# A helical minibinder against a DUF86 domain-containing protein

The target is a DUF86 domain-containing protein from a Leptospiraceae bacterium, or possibly one domain of it.

Target sequence: MKGNPSDKLRIEHALGAISEIESFVSGKDYEAYNSDSMLKSACMHQLAIIGDAFANINKKTKEEYSSVDWKGFIGLRIRVVHVYFDIDYRLVWEIIQNELPELKNQLLEIYNSYLV

Starting binder sequence: HLSRREIRAAIRRKIRQLKAYLRSLHERLAAAVAEQEVADANGETDDDAAGNKLWIKVLREAIKSVQQEIAENQSLLQ

A model of the two together, with the target as the first chain:
Amino acid sequence: MKGNPSDKLRIEHALGAISEIESFVSGKDYEAYNSDSMLKSACMHQLAIIGDAFANINKKTKEEYSSVDWKGFIGLRIRVVHVYFDIDYRLVWEIIQNELPELKNQLLEIYNSYLV
Amino acid sequence: HLSRREIRAAIRRKIRQLKAYLRSLHERLAAAVAEQEVADANGETDDDAAGNKLWIKVLREAIKSVQQEIAENQSLLQ
């Protein structure tokens, strides 16, 4: 892997964003999350950082690690918009709880491939 | 500070809201699945439907979670 050094940085940024979200929601249930507008905004911001990082990942890297749903996370903000342009925070919560742990493991695999 | 009648009425309202939300999730899932089936039939991999797989999974998980919450609230009325 003579990968693009920028890809390593993008993976680091995405891992950092996941770590921030984990810290933000630690010990909270959905009711606590949904009642806190600052928390909801902070989590959305970090998810946007993941999407931005993924948009700039080299096509070759995405092809090599095709088990990652790169386009799914790039398009996440659009897909969580409910009718009338409201954010569906219930779906954002489901992504945080059910999808980010898997993504973290996938990104760690990629990150470790750069430790040569 | 709420009466028993007020508490039960609030639970019933929550169940109605959750059921309306569940219906919306089912509609969104059906649309996403139909979009994916068209993309698969056309051999598309990185176009409009490529990001649908995560979305379909998220919707299915949310449906399951909301169904469980409805059942929990219904049990409070027993």

The starting design has 78 residues and meets a mostly helical surface with two helices of its own. On the first, Y21 and R28 hold target D88, while K14 pairs with target E31. The connecting loop reaches target K71. The second helix lays L54, W55, V58 and L59 across target G72, F73, R79, V80, L91 and I95, with polar residues alongside facing target R90, E94 and E99.

All structures and effects on binding described here are a model's predictions, plausible estimates rather than measurements. Each design is made from, and compared with, the best one so far, called the working design.

Design 1. V66E replaces a second-helix valine that grazes target R90. Per the model, binding moves downward, and the replacement is dropped. The glutamate forms a salt bridge with R90 but also lies near target E94, so repulsion between the acids may outweigh the new pairing.

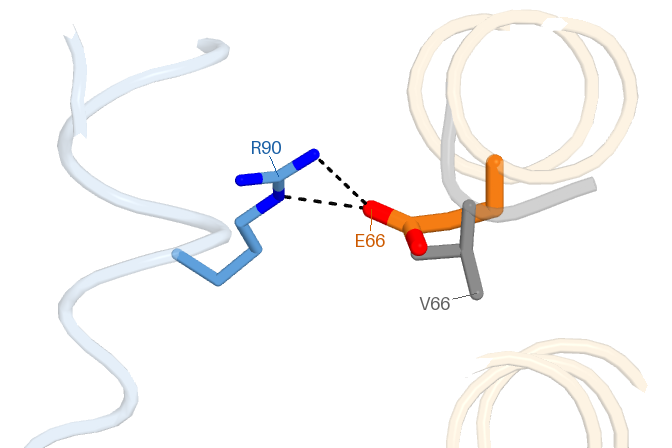
V66E beside target R90, with the old side chain gray, the new one orange and target residues blue. In every panel, a dashed line is a polar contact in that particular model; the text goes by what most predictions agree on, which may be fewer bonds.

Design 2. G51N, L59I and E69R alter the second helix. G51 skims target D69, K71 and G72, L59 rests on target L91, and binder E69 pairs with target R90 while lying near target E31. Incorporating them is predicted to reduce affinity sharply, and none is kept. The binder shifts: N51 and R69 find no lasting partner, I59 hardly reaches L91, and the links to target E31 and K71 disappear. Lost packing and a reversed charge beside R90 could both contribute.

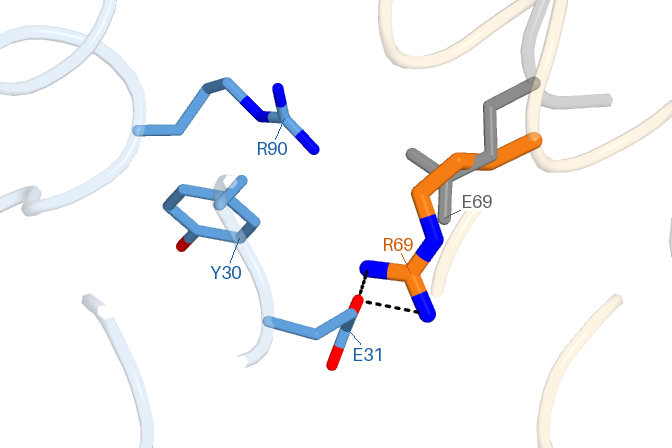
E69R with target Y30, E31 and R90.

Design 3. Y21F, K53Y and S65W come together. Y21 hydrogen-bonds to target D88 and lies against D88 and R90, K53 brushes target D69, and S65 hydrogen-bonds to target R90 and E94. Swapping them in is expected to leave a much weaker binder, so the working design stands. The model cannot place this variant reliably. Removing hydroxyls or putting a bulky tryptophan at a serine site may be responsible, but the effects cannot be separated.

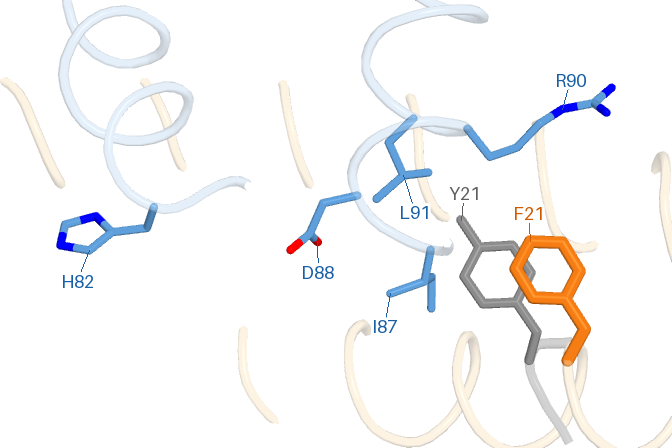
Y21F with target H82, I87, D88, R90 and L91.

Design 4. V66I enlarges the valine at the edge of target R90. Computed binding moves neither up nor down to any clear degree, and valine stays. Isoleucine packs against R90, while binder K14 and D46 lose their links to target E31 and K71. The gain and losses may cancel.

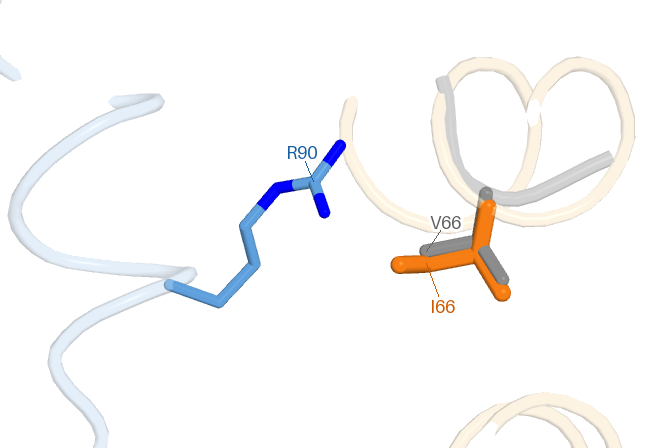
V66I beside target R90.

Design 5. R28W removes the first helix's salt bridge to target D88, D46E alters a loop residue with a backbone hydrogen bond to target K71, and V66T changes the light contact with target R90. Incorporating these is predicted to reduce affinity, and they are set aside. W28 settles against target H82, E46 lets go of K71 as binder D48 takes over, and T66 still only skims R90. Binder K14 and S65 also lose their bonds to target E31 and R90. The exchange of polar pairings for ring packing plausibly costs more than it returns.

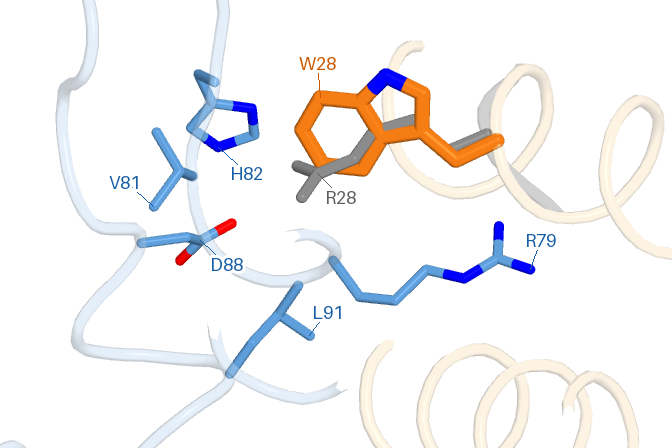
R28W with target R79, V81, H82, D88 and L91.

Design 6. E61Y replaces a second-helix glutamate lying close to the like-charged target E99. Swapping it in leaves a stronger predicted binder, which becomes the working design. The tyrosine lies across target E94, N98 and E99 and hydrogen-bonds to E99. Elsewhere, binder D47 pairs with target K71 and V66 packs against target R90, though binder L54 and K57 give up some contacts. The likely benefit is that a repulsive charge gives way to a ring that covers the surface and a hydroxyl that suits the acid.

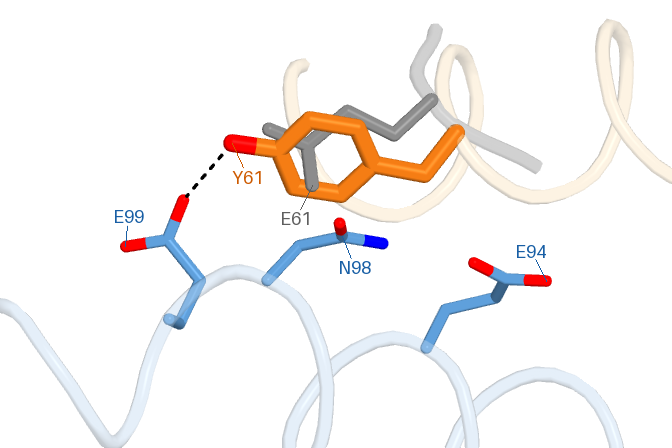
E61Y with target E94, N98 and E99.

Design 7. W55M, V58Y and A62V change the middle of the second helix. W55 covers target R79, V80 and L91, V58 sits on target L91 and I95, and A62 lightly meets target R90, L91 and E94. Per the model, binding moves steeply downward, and all are discarded. M55 retains only R79, Y58 spreads to target E94, N98 and E99 and hydrogen-bonds to the last, and V62 presses closer on its neighbors. Binder L59 loses target L91. The added contacts do not explain the drop, though larger side chains may prevent the helix from seating well.

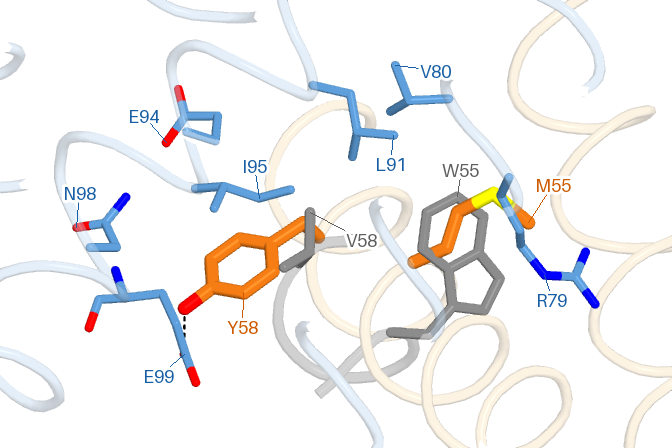
V58Y and W55M with target R79, V80, L91, E94, I95, N98 and E99.

Design 8. L18R, D48S and L54I are combined. L18 grazes target R90, D48 has no consistent partner, and L54 fits against target G72, F73 and E99, with a backbone hydrogen bond to target D69. Incorporating them is expected to reduce affinity, so none carries forward. R18 puts positive charge near R90, S48 remains unengaged, and I54 keeps the packing but loses the hydrogen bond. Binder S65 and V66 both release R90, which suggests that repulsion disturbs this edge.

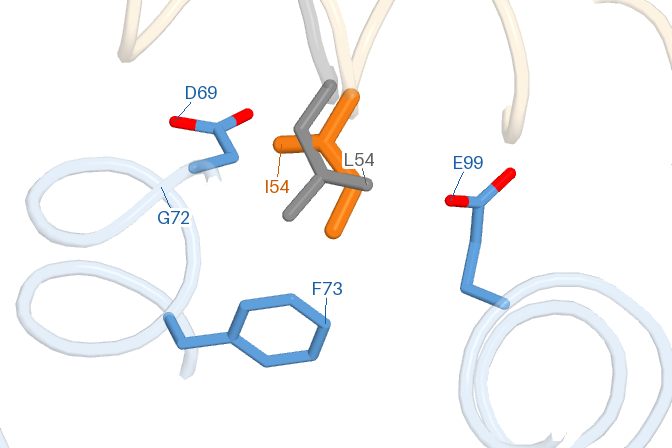
L54I with target D69, G72, F73 and E99.

Design 9. Y21F, L54F and Y61V alter the tyrosine bonded to target D88, the leucine on target G72, F73 and E99, and the tyrosine spanning target E94, N98 and E99. Swapping them in gives a weaker predicted binder, and the working design is unchanged. F21 moves off D88 onto target R90, L91 and E94, F54 trades E99 for packing on target D69, and V61 reaches only N98. New contacts by binder R28, K57 and V58 apparently fail to compensate, perhaps because both tyrosine hydrogen bonds are gone.

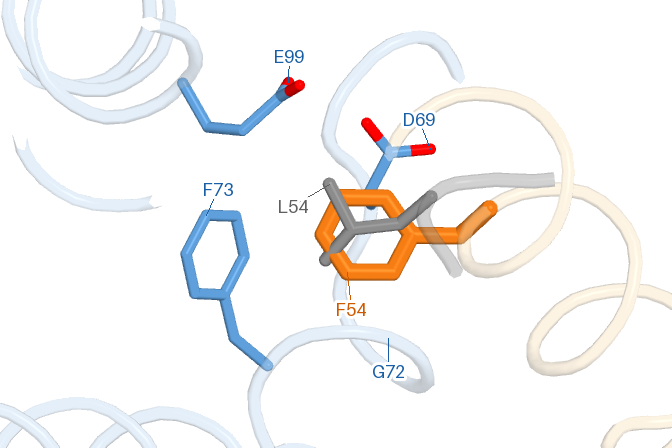
L54F with target D69, G72, F73 and E99.

Design 10. G51R puts a long side chain where glycine skims target D69, K71, G72 and R79. Modelled binding moves downward, and glycine is retained. The arginine rests on target G75 without forming a salt bridge, while binder L54 loses its bond to target D69 and W55 leaves target V80. The helix probably passes too close here to take extra bulk comfortably, as the result with asparagine in design 2 also allows.

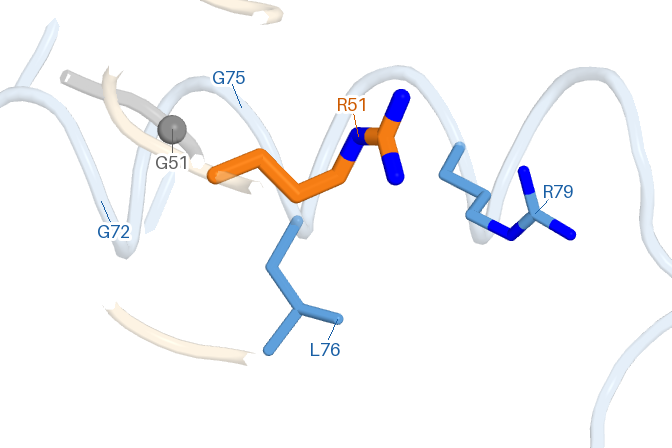
G51R with target G72, G75, L76 and R79, the old binder laid onto the new pose.

Design 11. K53R exchanges one basic residue for another at the fringe of target D69. Incorporating it is not expected to alter affinity appreciably, and lysine stays. The arginine finds no stable partner, and binder L54 loses its backbone bond to D69. Neither basic side chain appears to contribute much here.

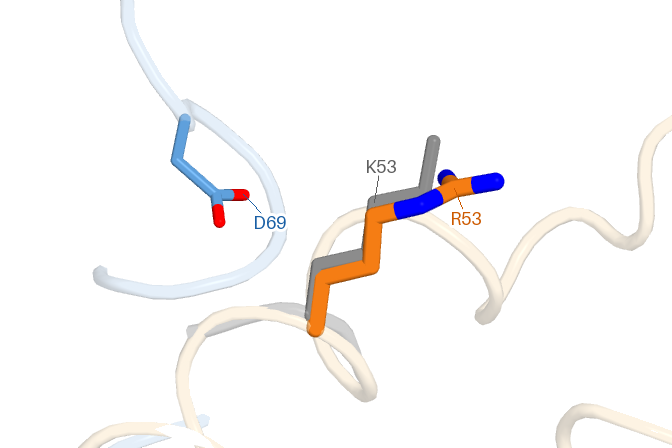
K53R beside target D69.

Design 12. W55Y, K57R and E69I replace the tryptophan on target R79, V80 and L91, the lysine paired with target E99, and the glutamate paired with target R90. Swapping them in yields a stronger predicted binder, and all enter the working design. Y55 keeps R79, R57 bridges both target D69 and E99, and I69 only brushes R90. Binder A62 packs against R90 as S65 and V66 release it. Arginine's broad charged group, shared between acids, is an attractive explanation, although no replacement is tested alone.

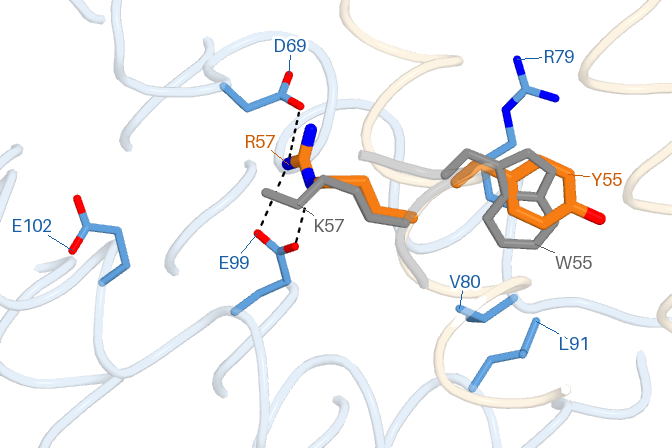
W55Y and K57R with target D69, R79, V80, L91, E99 and E102.

Design 13. D47L, A50Q and Y55I change the start of the second helix, where D47 pairs with target K71, A50 grazes it, and Y55 lies on target R79. Per the model, binding stays about level, and they are not adopted. L47 gives up the salt bridge, Q50 makes glancing contacts around target V68 to G72, and I55 still packs on R79. Binder E35 and N52 lose their polar links to R79. The contacts do not show why these losses cost so little.

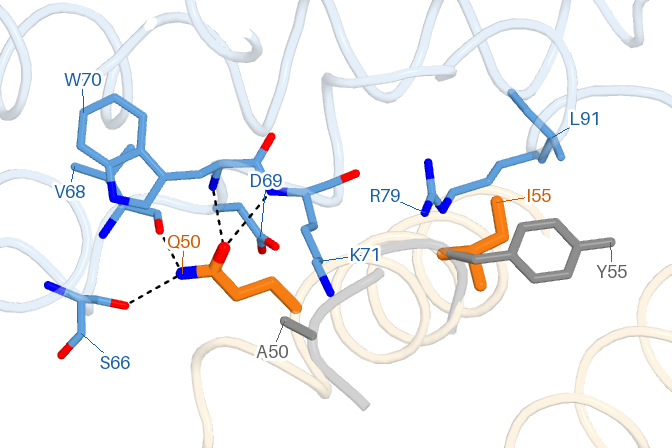
A50Q and Y55I with target S66, V68, D69, W70, K71, R79 and L91.

Design 14. T45D adds an acid at a loop position with no regular target contact. Incorporating it leaves predicted affinity essentially unaltered, and the working design stands. The aspartate gains a salt bridge and a backbone hydrogen bond with target K71. Such a pairing may earn little on a loop, where water competes for both charges.

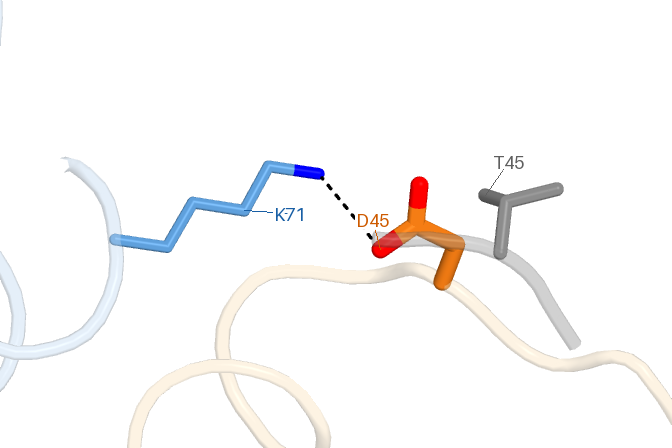
T45D beside target K71.

Design 15. E27A and T45D replace unengaged residues in the first helix and loop, and D47E lengthens the acid paired with target K71. Swapping them in is predicted to leave a stronger binder, and this becomes the working design. A27 remains out of contact, D45 makes a backbone hydrogen bond to K71, and E47 packs on target K71 and I74 without the former salt bridge. Binder D48 now pairs with target R79, L54 reaches target L76, and Y55 meets target L91, though L54 and A62 lose contacts with target D69 and R90. Better seating of the helix is a likely cause. Since T45D alone is neutral, the gain seems to need at least one of its companions.

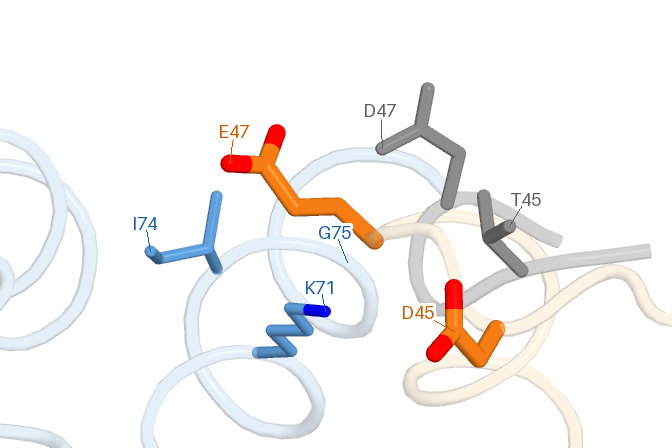
D47E and T45D with target K71, I74 and G75, the old binder laid onto the new pose.

Design 16. A50K, L54E and S65T replace the alanine against target K71, the leucine nestled among target G72, F73, L76 and E99, and the serine bonded to target E94. Computed binding moves sharply downward, and none is kept. No dependable arrangement of the complex emerges. An acid in a largely nonpolar site beside E99 and a lysine beside K71 are both plausible liabilities.

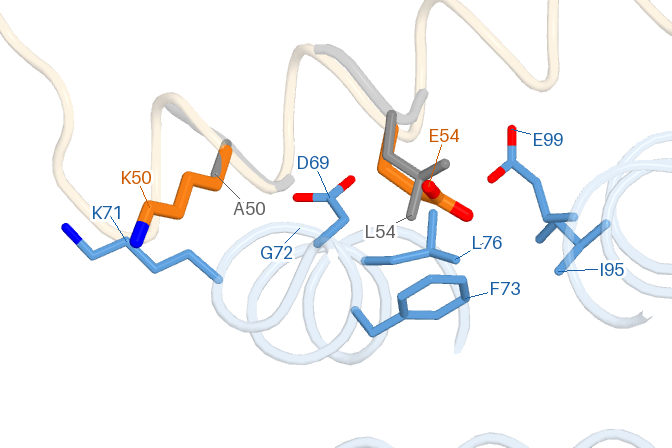
L54E and A50K with target D69, K71, G72, F73, L76, I95 and E99, the variant laid onto the earlier design's pose.

Design 17. D45T alters the loop residue bonded to target K71, Y61R replaces the ring over target E94, N98 and E99, and N73L changes an unengaged second-helix position. Incorporating them is predicted to reduce affinity greatly, so they are dropped. T45 and L73 make no lasting contact. R61 pairs with E99 and keeps N98 but no longer covers E94, while binder E47, D48 and N52 lose contacts with target I74 and R79. A complementary charge may be a poor substitute for the ring, though the loop change could share the blame.

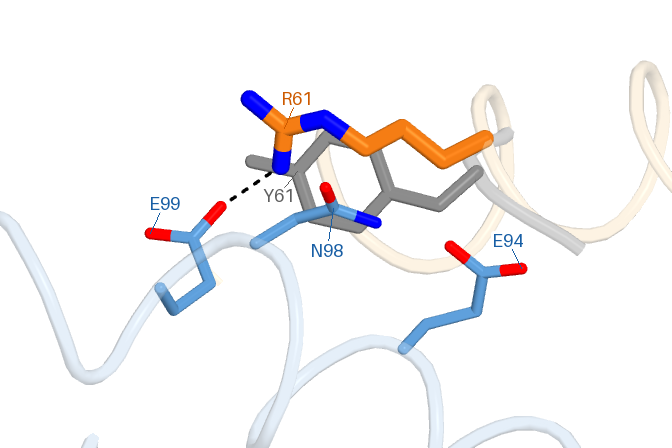
Y61R with target E94, N98 and E99.

Design 18. Y21F, now alone, removes the hydroxyl from the ring that hydrogen-bonds to target D88 and lies against D88 and R90. Swapping it in leaves a weaker predicted binder, and tyrosine stays. Phenylalanine packs on target I87 and R90 but abandons D88, and gains by binder K14 and A62 do not make up the difference. The hydroxyl probably anchors the first helix, consistent with designs 3 and 9.

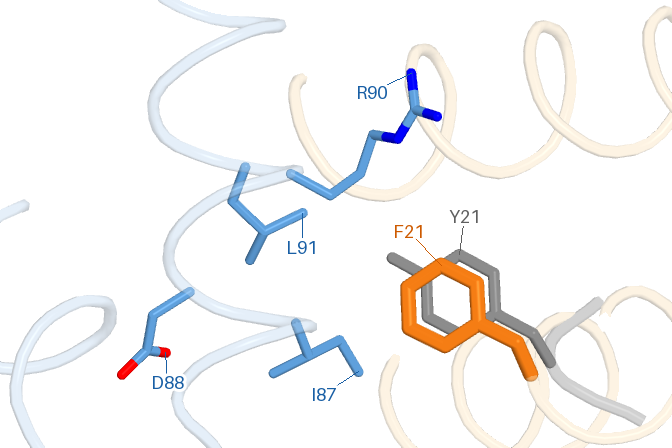
Y21F with target I87, D88, R90 and L91.

The best overall is design 15, which carries E27A, T45D, D47E, W55Y, K57R, E61Y and E69I. Its predicted binding is far better than that of the starting design, and its interface is modelled with confidence.

Final binder sequence: HLSRREIRAAIRRKIRQLKAYLRSLHARLAAAVAEQEVADANGEDDEDAAGNKLYIRVLRYAIKSVQQIIAENQSLLQ

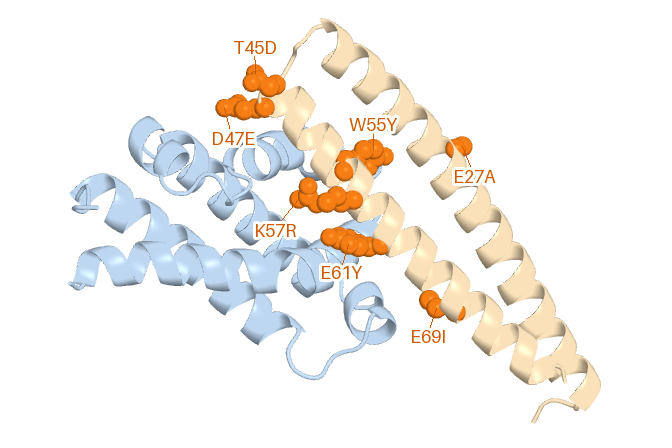
The final complex, with the target pale blue, the binder pale orange and side chains that differ from the start as orange spheres.

The predictions favor a nonpolar center ringed by well-matched polar groups. Binder L54 lies on target G72, F73 and L76, V58 and L59 cover target L91 and I95, and Y55 spans target R79 and L91. The clearest preferences, each tested alone, are for tyrosine at binder 61, over target E94, N98 and E99, tyrosine at 21, bonded to target D88, and glycine over arginine at 51.

With less direct support, they favor arginine at binder 57 between target D69 and E99, arginine at 28 against target D88, and a small serine at 65 facing target E94. Acids at binder 35, 45, 47 and 48 suit the basic patch of target K71 and R79, where N52 adds a hydrogen bond. They disfavor acids at binder 61 and 66 and, judging from combined replacements, charge at 54, extra bulk at 58, 62 or 65, and positive groups beside target K71 or R90. An added salt bridge or a wider footprint does not by itself improve predicted binding.